Student: The target is a bacterial SgcJ/EcaC family oxidoreductase: MPAHRPEECDQLLFKTIDTGDLDAALELYEPDAVFVVAPGQVVTGHAAIREVLRGMLAAGGVGNIEGVTSVVSTDGSVAFTRTKGSATHAGPDGKPVTVEFHSVEVVRKQPDGTWRIAIDDPSGMGLA

The starting nanobody is: EVQLVESGGGLVQAGGSLRLSCVASGITLSSVMQAWYRQPPGNERDWVATILGDVTYYADSVKGRFTVSRDNAKNTLYLQMNSLEPEDTATYYCWDMLYEIWGQGTLVTVSS

Backbone model:
């Protein structure tokens, strides 16, 4: 299920993770893609990213997209996307709590014209 | 209010052990991503360990000696530190990805 626009990388990623189709989710990443696992720390490649995605699925999934925007380079070869999402979790008292989150991805146009994620930062703001 | 509060730091001799705790309030530490960092005196904050779901990652300098874990029933993140060395002396911080917040830190001093 390839992405044909930068924003589709994030849209398909959320869908494939939450349905448990991790093979499809991994195909949205470049083979040597970088995933930020904490401020200043990364893992690289599909094997490491699969473990991250499995962990997210075990935690109840990634939640819902509220919106995705992109900024594309002038030659159309690279973009970053900003995803606003929400997830609902059980609070300390057992009542639902909904939390908004923001991610940033750098995505690149592939030789076949599809788009794949080169860098994934699920917190987007983790440098502060 | 959303807070992370570290505890369990103190003075320990080289070769000793400590367990740090990070208690979350105002949120549930679900199986989302959390990390431990440390800041040695006069230095930048260095990554120590990350937990995401049930998968863990460690800095090379602590691998095999430190273990990160989470107890969801107690809403607490732990860092078990064994075989401590003087180079582990630092203020240790916990971090939560979902709320993008840091704790206040707990000081660990390892003496020779």
């Amino acid at each position: 299920m390839p992405a044909h626009r930068p924003e589709e990388c994030d849209q398909l990623l959320f869908k494939t993770i939450d349905t448990g189709d991790l093979d499809a989710a991994l195909e949205l990443y470049e083979p040597d893609a970088v995933f930020v696992v904490a401020p200043g720390q990364v893992v690289t490649g599909h094997a490491a990213i699969r473990e991250v995605l499995r962990g997210m699925l075990a935690a109840g999934g990634v939640g819902n997209i509220e919106g995705v925007t992109s900024v594309v380079s002038t030659d159309g070869s690279v973009a970053f996307t900003r995803t606003k999402g929400s997830a609902t979790h059980a609070g300390p008292d057992g009542k639902p709590v909904t939390v908004e989150f923001h991610s940033v991805e750098v995505v690149r146009k592939q030789p076949d014209g599809t788009w794949r994620i080169a860098i994934d930062d699920p917190s987007g703001m983790g440098l502060a | 209010e959303v807070q992370l509060v570290e505890s369990g730091g103190g003075l320990v001799q080289a070769g000793g052990s400590l367990r740090l705790s990070c208690v979350a309030s105002g949120i549930t530490l679900s199986s989302v991503m959390q990390a431990w960092y440390r800041q040695p005196p006069g230095n930048e904050r260095d990554w120590v360990a990350t937990i995401l779901g049930d998968v863990t990652y460690y800095a090379d300098s602590v691998k095999g000696r430190f273990t990160v874990s989470r107890d969801n029933a107690k809403n607490t993140l732990y860092l078990q530190m064994n075989s401590l060395e003087p180079e582990d002396t630092a203020t240790y911080y916990c971090w939560d990805m979902l709320y993008e917040i840091w704790g206040q830190g707990t000081l660990v001093t390892v003496s020779s």

Where do they meet?

Tutor: The target offers a helical stretch around Val52, Gly55 and Met56, strands carrying Val37, His89, Val99 and Phe101, and loops with Pro39 and Ser123. All three binder CDRs and some framework residues reach this site. Numbering is sequential along each chain, not an antibody scheme. Every structure and binding effect here is computed, and however plausible, none is measured.

Student: The first step mutates the binder with G26L and Y99H. Gly26 grazes the target's Pro92, and Tyr99 rests on its Val99. What happens?

Tutor: Little changes in silico, so the starting design remains the parent, our best so far. Neither new residue keeps a steady contact, suggesting that the old ones contribute little.

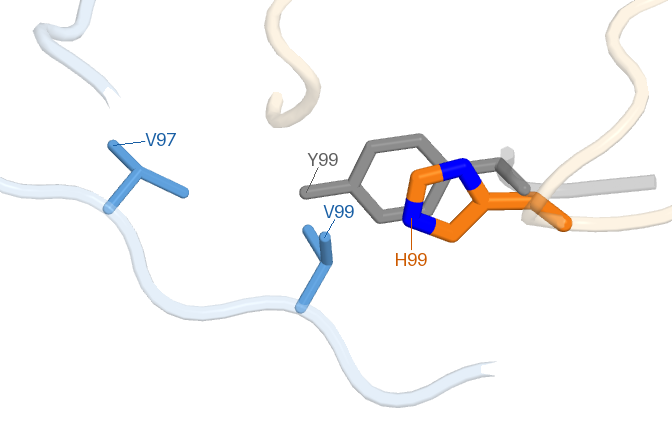
Y99H beside target Val97 and Val99, with the old side chain gray, the new one orange and target residues blue. Here and below, any dashes link polar atoms that lie close in one sampled model; the discussion ignores those that don't recur across predictions.

Student: What about M33T with W95L? Met33 in CDR1 lies against the target's Val37, and Trp95 in CDR3 against its Ala38 and Pro39.

Tutor: The pair is expected to hurt, and no reliable complex emerges. Both side chains shrink, probably leaving this nonpolar patch poorly covered.

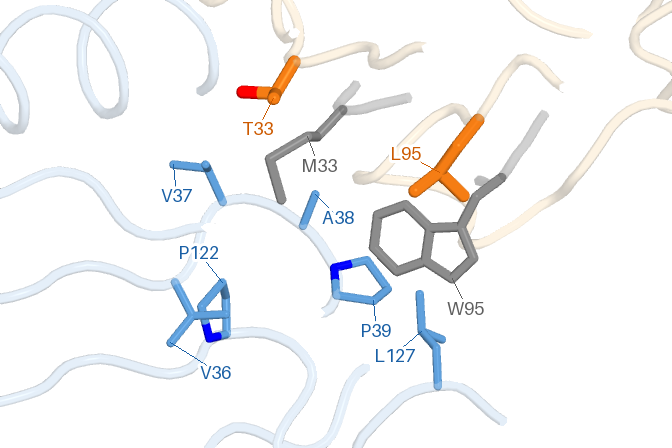
W95L and M33T near target Val37, Ala38 and Pro39.

Student: Next come I27L and L98M. Ile27 brushes the target's Pro92, while Leu98 meets its His89, Val99 and Phe101.

Tutor: The variant ties with the parent in silico and is dropped. Leu27 still brushes Pro92, and Met98 keeps only His89, so leucine's fuller packing may be dispensable.

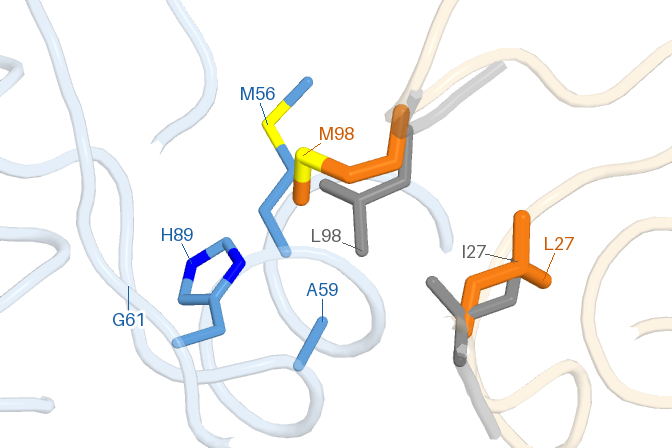
L98M and I27L with target Met56, Ala59 and His89, the old binder superimposed on the new pose.

Student: And L98N with E100F, changing that same leucine and the binder's Glu100, which touches target Ser123?

Tutor: This underperforms in silico. With no dependable pose to inspect, I can't say which mutation is responsible.

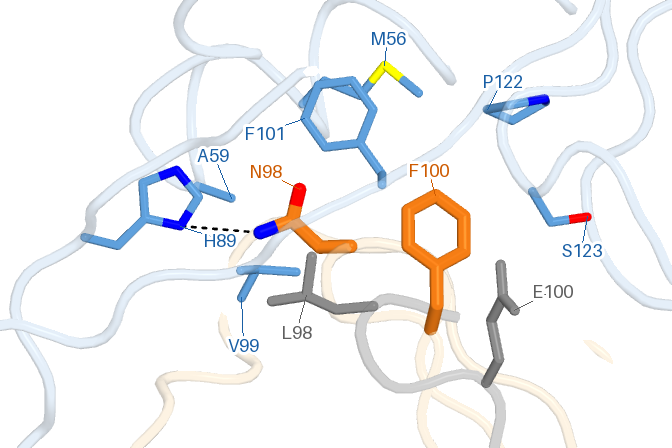
E100F and L98N near target Val99, Phe101 and Ser123.

Student: Now L52I and M97N. Leu52 in CDR2 sits on the target's Val52 and Gly55, and Met97 on its Pro122.

Tutor: Together they are expected to help greatly, and both enter the parent. Ile52 adds the target's Val37 and Met56, Asn97 settles against its Ser123, and binder Thr50 gains a hydrogen bond to the Val37 backbone. Isoleucine's branching may fit between helix and strand, while asparagine suits a polar neighbor, but their shares can't be separated.

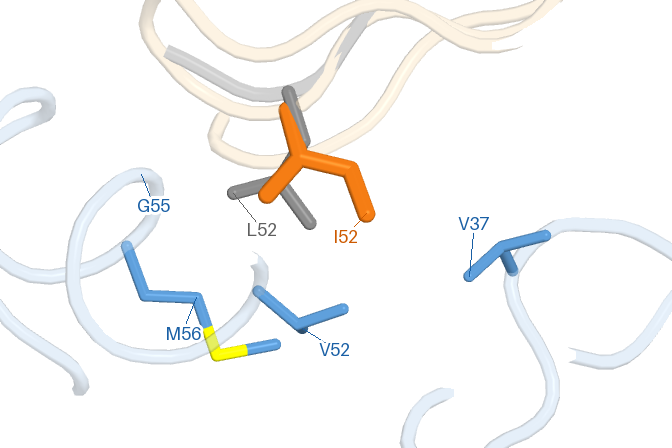
L52I among target Val37, Val52, Gly55 and Met56.

Student: How about I52R with L98F? Ile52 fills that patch, and Leu98 now touches target Val99 and Phe101.

Tutor: It underperforms badly in silico, with no convincing placement. Arginine's charge probably suits those nonpolar surroundings poorly, though phenylalanine may contribute.

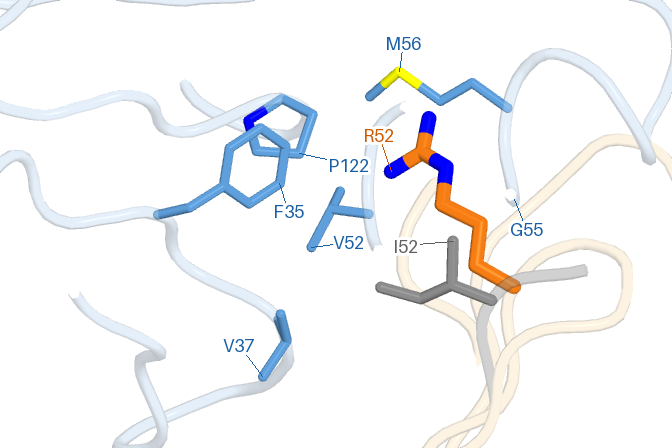
I52R amid target Phe35, Val37, Val52 and Met56.

Student: S30N and V32L both fall in CDR1. Ser30 has no stable contact, and Val32 touches the target's Met56.

Tutor: They are expected to hurt. Asn30 skims target Ala59, Leu32 keeps Met56, and binder Trp95 loses target Ser123. These small shifts offer no clear explanation.

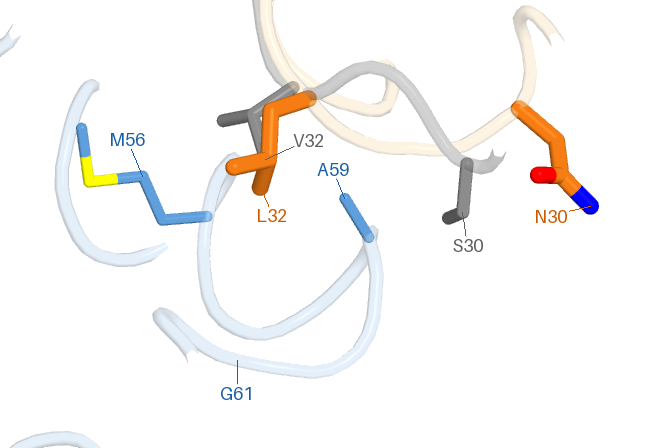
V32L and S30N beside target Met56, Ala59 and Gly61.

Student: What does L98Q do alone, replacing the leucine on target Val99 and Phe101?

Tutor: It outperforms the parent in silico and is kept. Gln98 holds Val99 but leaves Phe101, while binder Thr28 and Asn75 gain target Pro92. Perhaps glutamine's carbon stem packs while its amide tolerates the exposed strand edge.

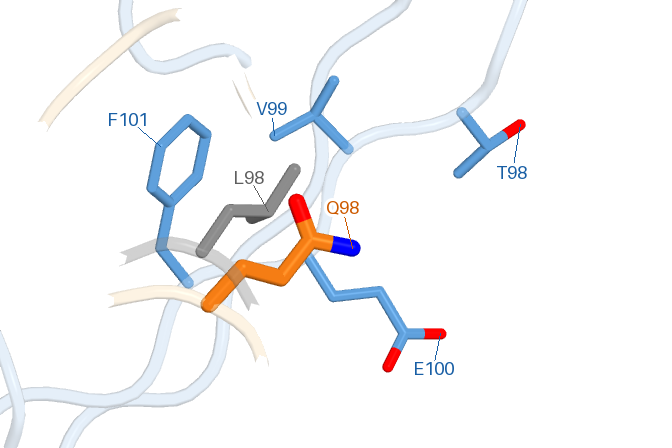
L98Q alongside target Val99, Glu100 and Phe101.

Student: Then D54E and Y57D in CDR2. Asp54 lightly touches target Gly55 and Ala58, and Tyr57 covers target Val43 and Val52.

Tutor: These are expected to hurt severely. Neither replacement holds a contact, and binder Thr50 loses its hydrogen bond. A short, charged aspartate is probably a poor substitute for a ring over valines.

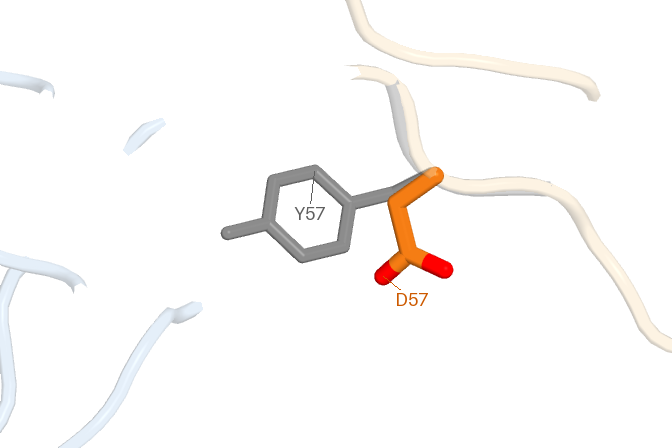
Y57D, with the old binder superimposed on the new pose and no target residue near enough to draw.

Student: What of S31L with I52Y? Ser31 just reaches target Ala59, and Ile52 touches target Val37, Val52, Gly55 and Met56.

Tutor: In silico it underperforms by a wide margin. Leu31 gains the target's His89, Val97 and Val99, but Tyr52 shifts to Met56 and Ala59. The ring may be too large for isoleucine's niche.

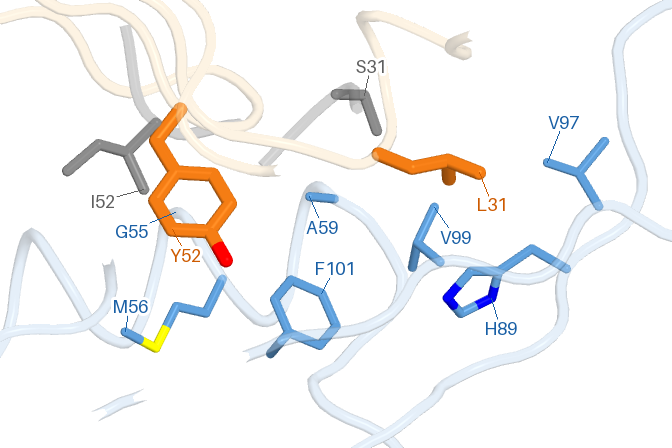
I52Y and S31L with target Met56, Ala59, His89 and Val99.

Student: And S31I with I52Y, replacing the same two residues?

Tutor: Again it is expected to hurt greatly. Ile31 meets target Ala59 and His89, and Tyr52 reaches target Phe35, Val52, Met56 and Pro122, but binder residues 55 and 57 lose helix contacts. Tyrosine is the common suspect, although both variants also enlarge position 31.

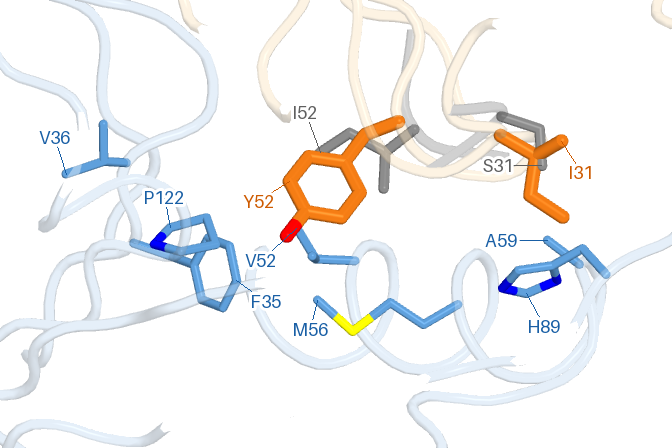
I52Y and S31I with target Phe35, Val52, Met56 and His89.

Student: Next are T50K and Y57R. Thr50 packs against and hydrogen-bonds to target Val37, and Tyr57 lies over target Val43 and Val52.

Tutor: The variant heavily underperforms in silico and finds no trustworthy pose. Long, charged side chains likely fit badly against these valines.

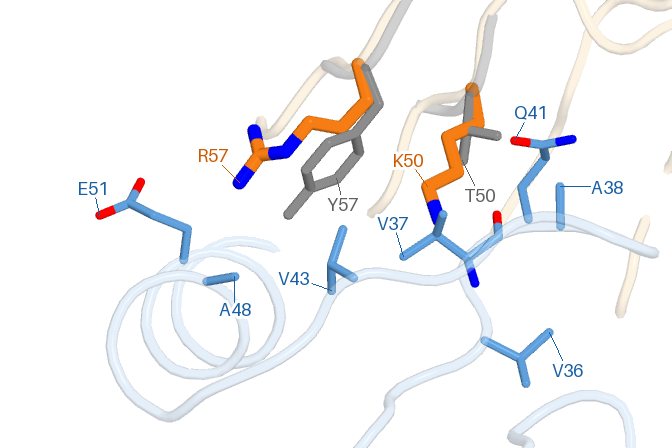
T50K and Y57R near target Val37, Val43 and Glu51, the variant superimposed on the earlier design's pose.

Student: What about V32L by itself? In this parent, Val32 touches the target's Phe101.

Tutor: It is expected to hurt, even though Leu32 keeps Phe101 and adds target Met56. The contacts don't explain that, but this mutation could account for the earlier result with S30N.

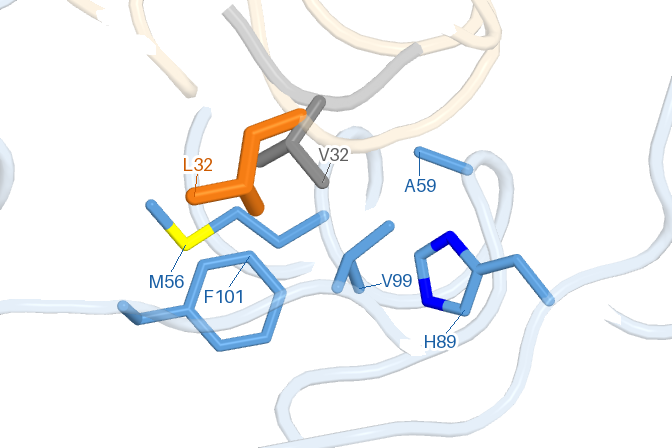
V32L near target Met56 and Phe101.

Student: Now S30L and Y57F. Ser30 grazes target Val99, and Tyr57 still covers target Val43 and Val52.

Tutor: This pair outperforms in silico and joins the parent. Leu30 packs against target His89 and Val99, Phe57 keeps both valines, and binder Gln98 gains a hydrogen bond to the backbone of target Glu100. Extra nonpolar burial is a plausible reason, with neither mutation isolated.

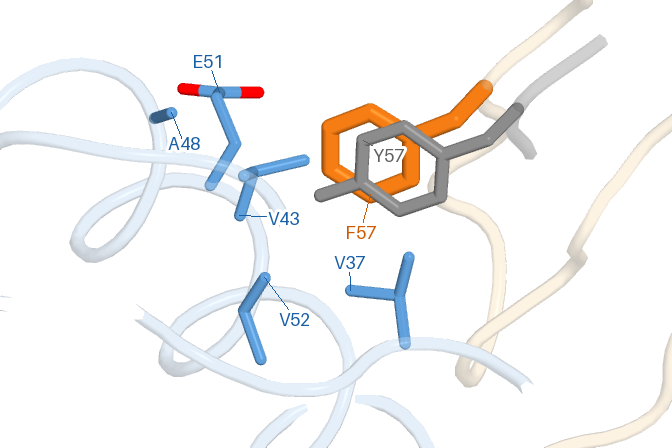
Y57F near target Val43, Glu51 and Val52.

Student: Does E100R matter? The binder's Glu100 only skims target Ser123, Met125 and Gly126.

Tutor: It is expected to be neutral, so the parent stands. Arg100 hydrogen-bonds to the backbones of target His102 and Ser123 and touches Met125. Bonds this exposed may merely replace bonds to water.

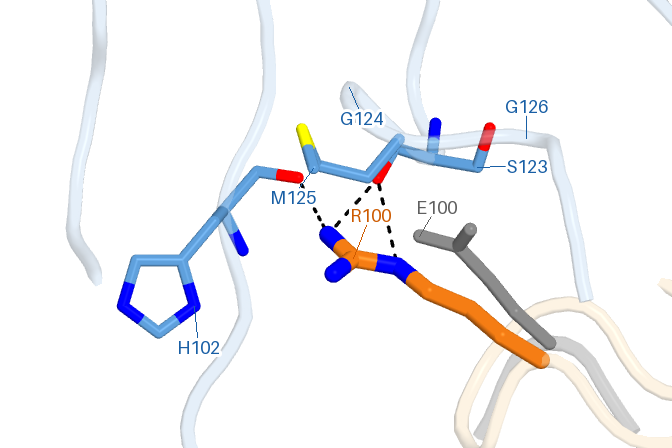
E100R beside target His102, Ser123 and Met125.

Student: And F57L, replacing the ring on target Val43 and Val52?

Tutor: It comes out level in silico and isn't kept. Leu57 moves to target Val37, suggesting that nonpolar character matters more here than aromaticity.

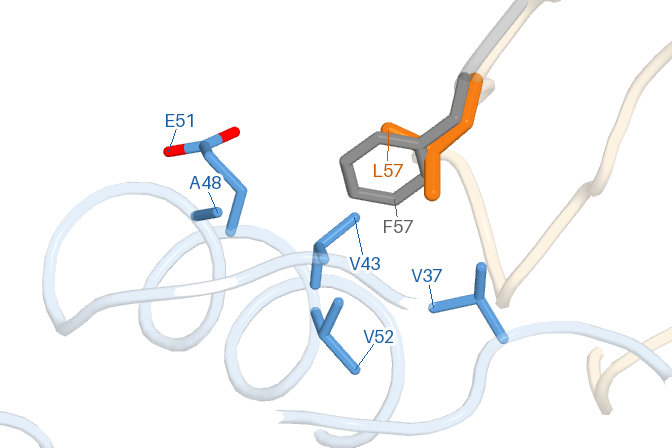
F57L among target Val37, Val43 and Val52.

Student: How do L30S and A35Q fare? Leu30 rests on target His89 and Val99, and Ala35 hardly reaches target Ala38.

Tutor: They are expected to hurt substantially. Ser30 loses contact. Gln35 hydrogen-bonds to the backbone of target Val37, but binder Tyr37 loses Ala38 and Pro39 on the target, including its backbone hydrogen bond. Glutamine may crowd out that framework grip.

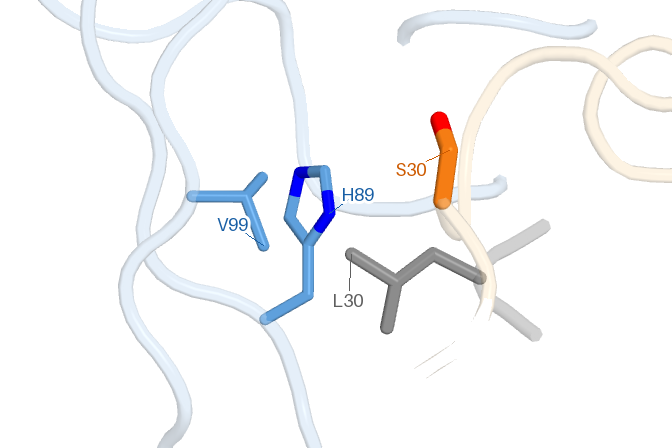
L30S beside target His89 and Val99.

Student: What about L30M with F57Y, changing that leucine and the phenylalanine on target Val43 and Val52?

Tutor: The combination underperforms in silico. Met30 makes no lasting contact, and Tyr57 retains only Val43. Flexible methionine may settle less readily than leucine, though the restored hydroxyl could also matter.

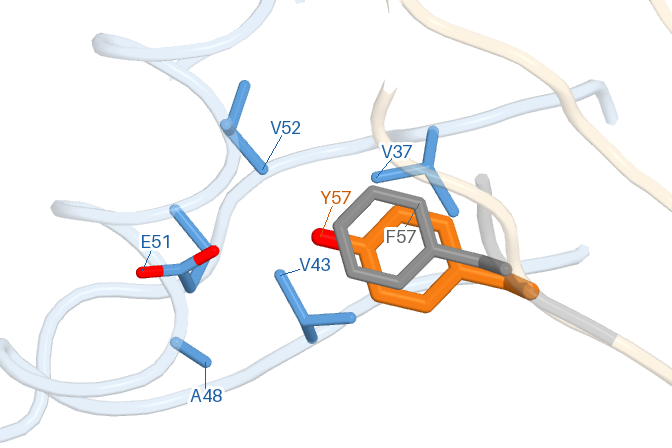
F57Y near target Val43 and Val52.

Student: And L30Q with I52M? Leu30 has the same partners, and Ile52 still spans target Val37, Val52, Gly55 and Met56.

Tutor: Those are expected to hurt a great deal. Gln30 scarcely touches target Val99, and Met52 keeps the helix but loses Val37. Both sites seem to prefer branched, nonpolar side chains.

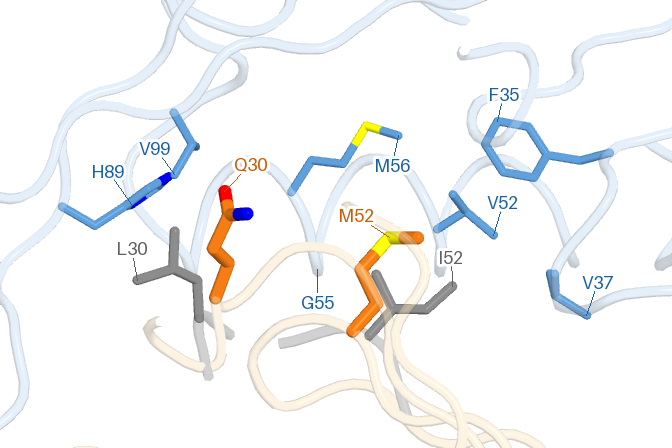
I52M and L30Q with target Val37, Val52, Met56 and Val99.

Student: Which design is best overall?

Tutor: The one carrying S30L, L52I, Y57F, M97N and L98Q. It far outperforms the start in silico, with a confidently modelled interface: EVQLVESGGGLVQAGGSLRLSCVASGITLLSVMQAWYRQPPGNERDWVATIIGDVTFYADSVKGRFTVSRDNAKNTLYLQMNSLEPEDTATYYCWDNQYEIWGQGTLVTVSS

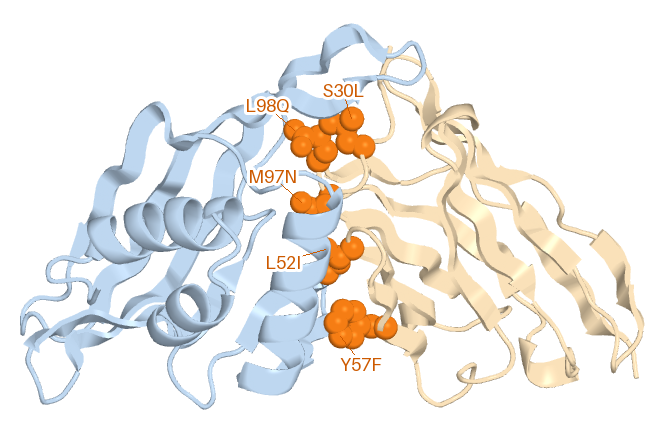
The final complex, target pale blue and binder pale orange, with side chains that differ from the start as orange spheres.

Student: So what does this target want?

Tutor: The predictions favor a closely fitted nonpolar center: binder Ile52 between target Val37 and the helix, phenylalanine or leucine at 57, and Leu30 on target His89 and Val99. Keep binder Met33 and Thr50 on target Val37, and binder Tyr37 and Trp95 on target Ala38 and Pro39.

They favor polar groups around that center, with binder Asn97 hydrogen-bonding to target Ser123, Gln98 to the backbone of target Glu100, and Asp54 forming a salt bridge with target Arg54. Binder positions 26, 27, 99 and 100 look tolerant.

They disfavor leucine at binder position 32 and, judging from paired mutations, charge at 50, 52 or 57, a ring at 52, and extra bulk at 35. New contacts are not expected to pay if they displace the central ones.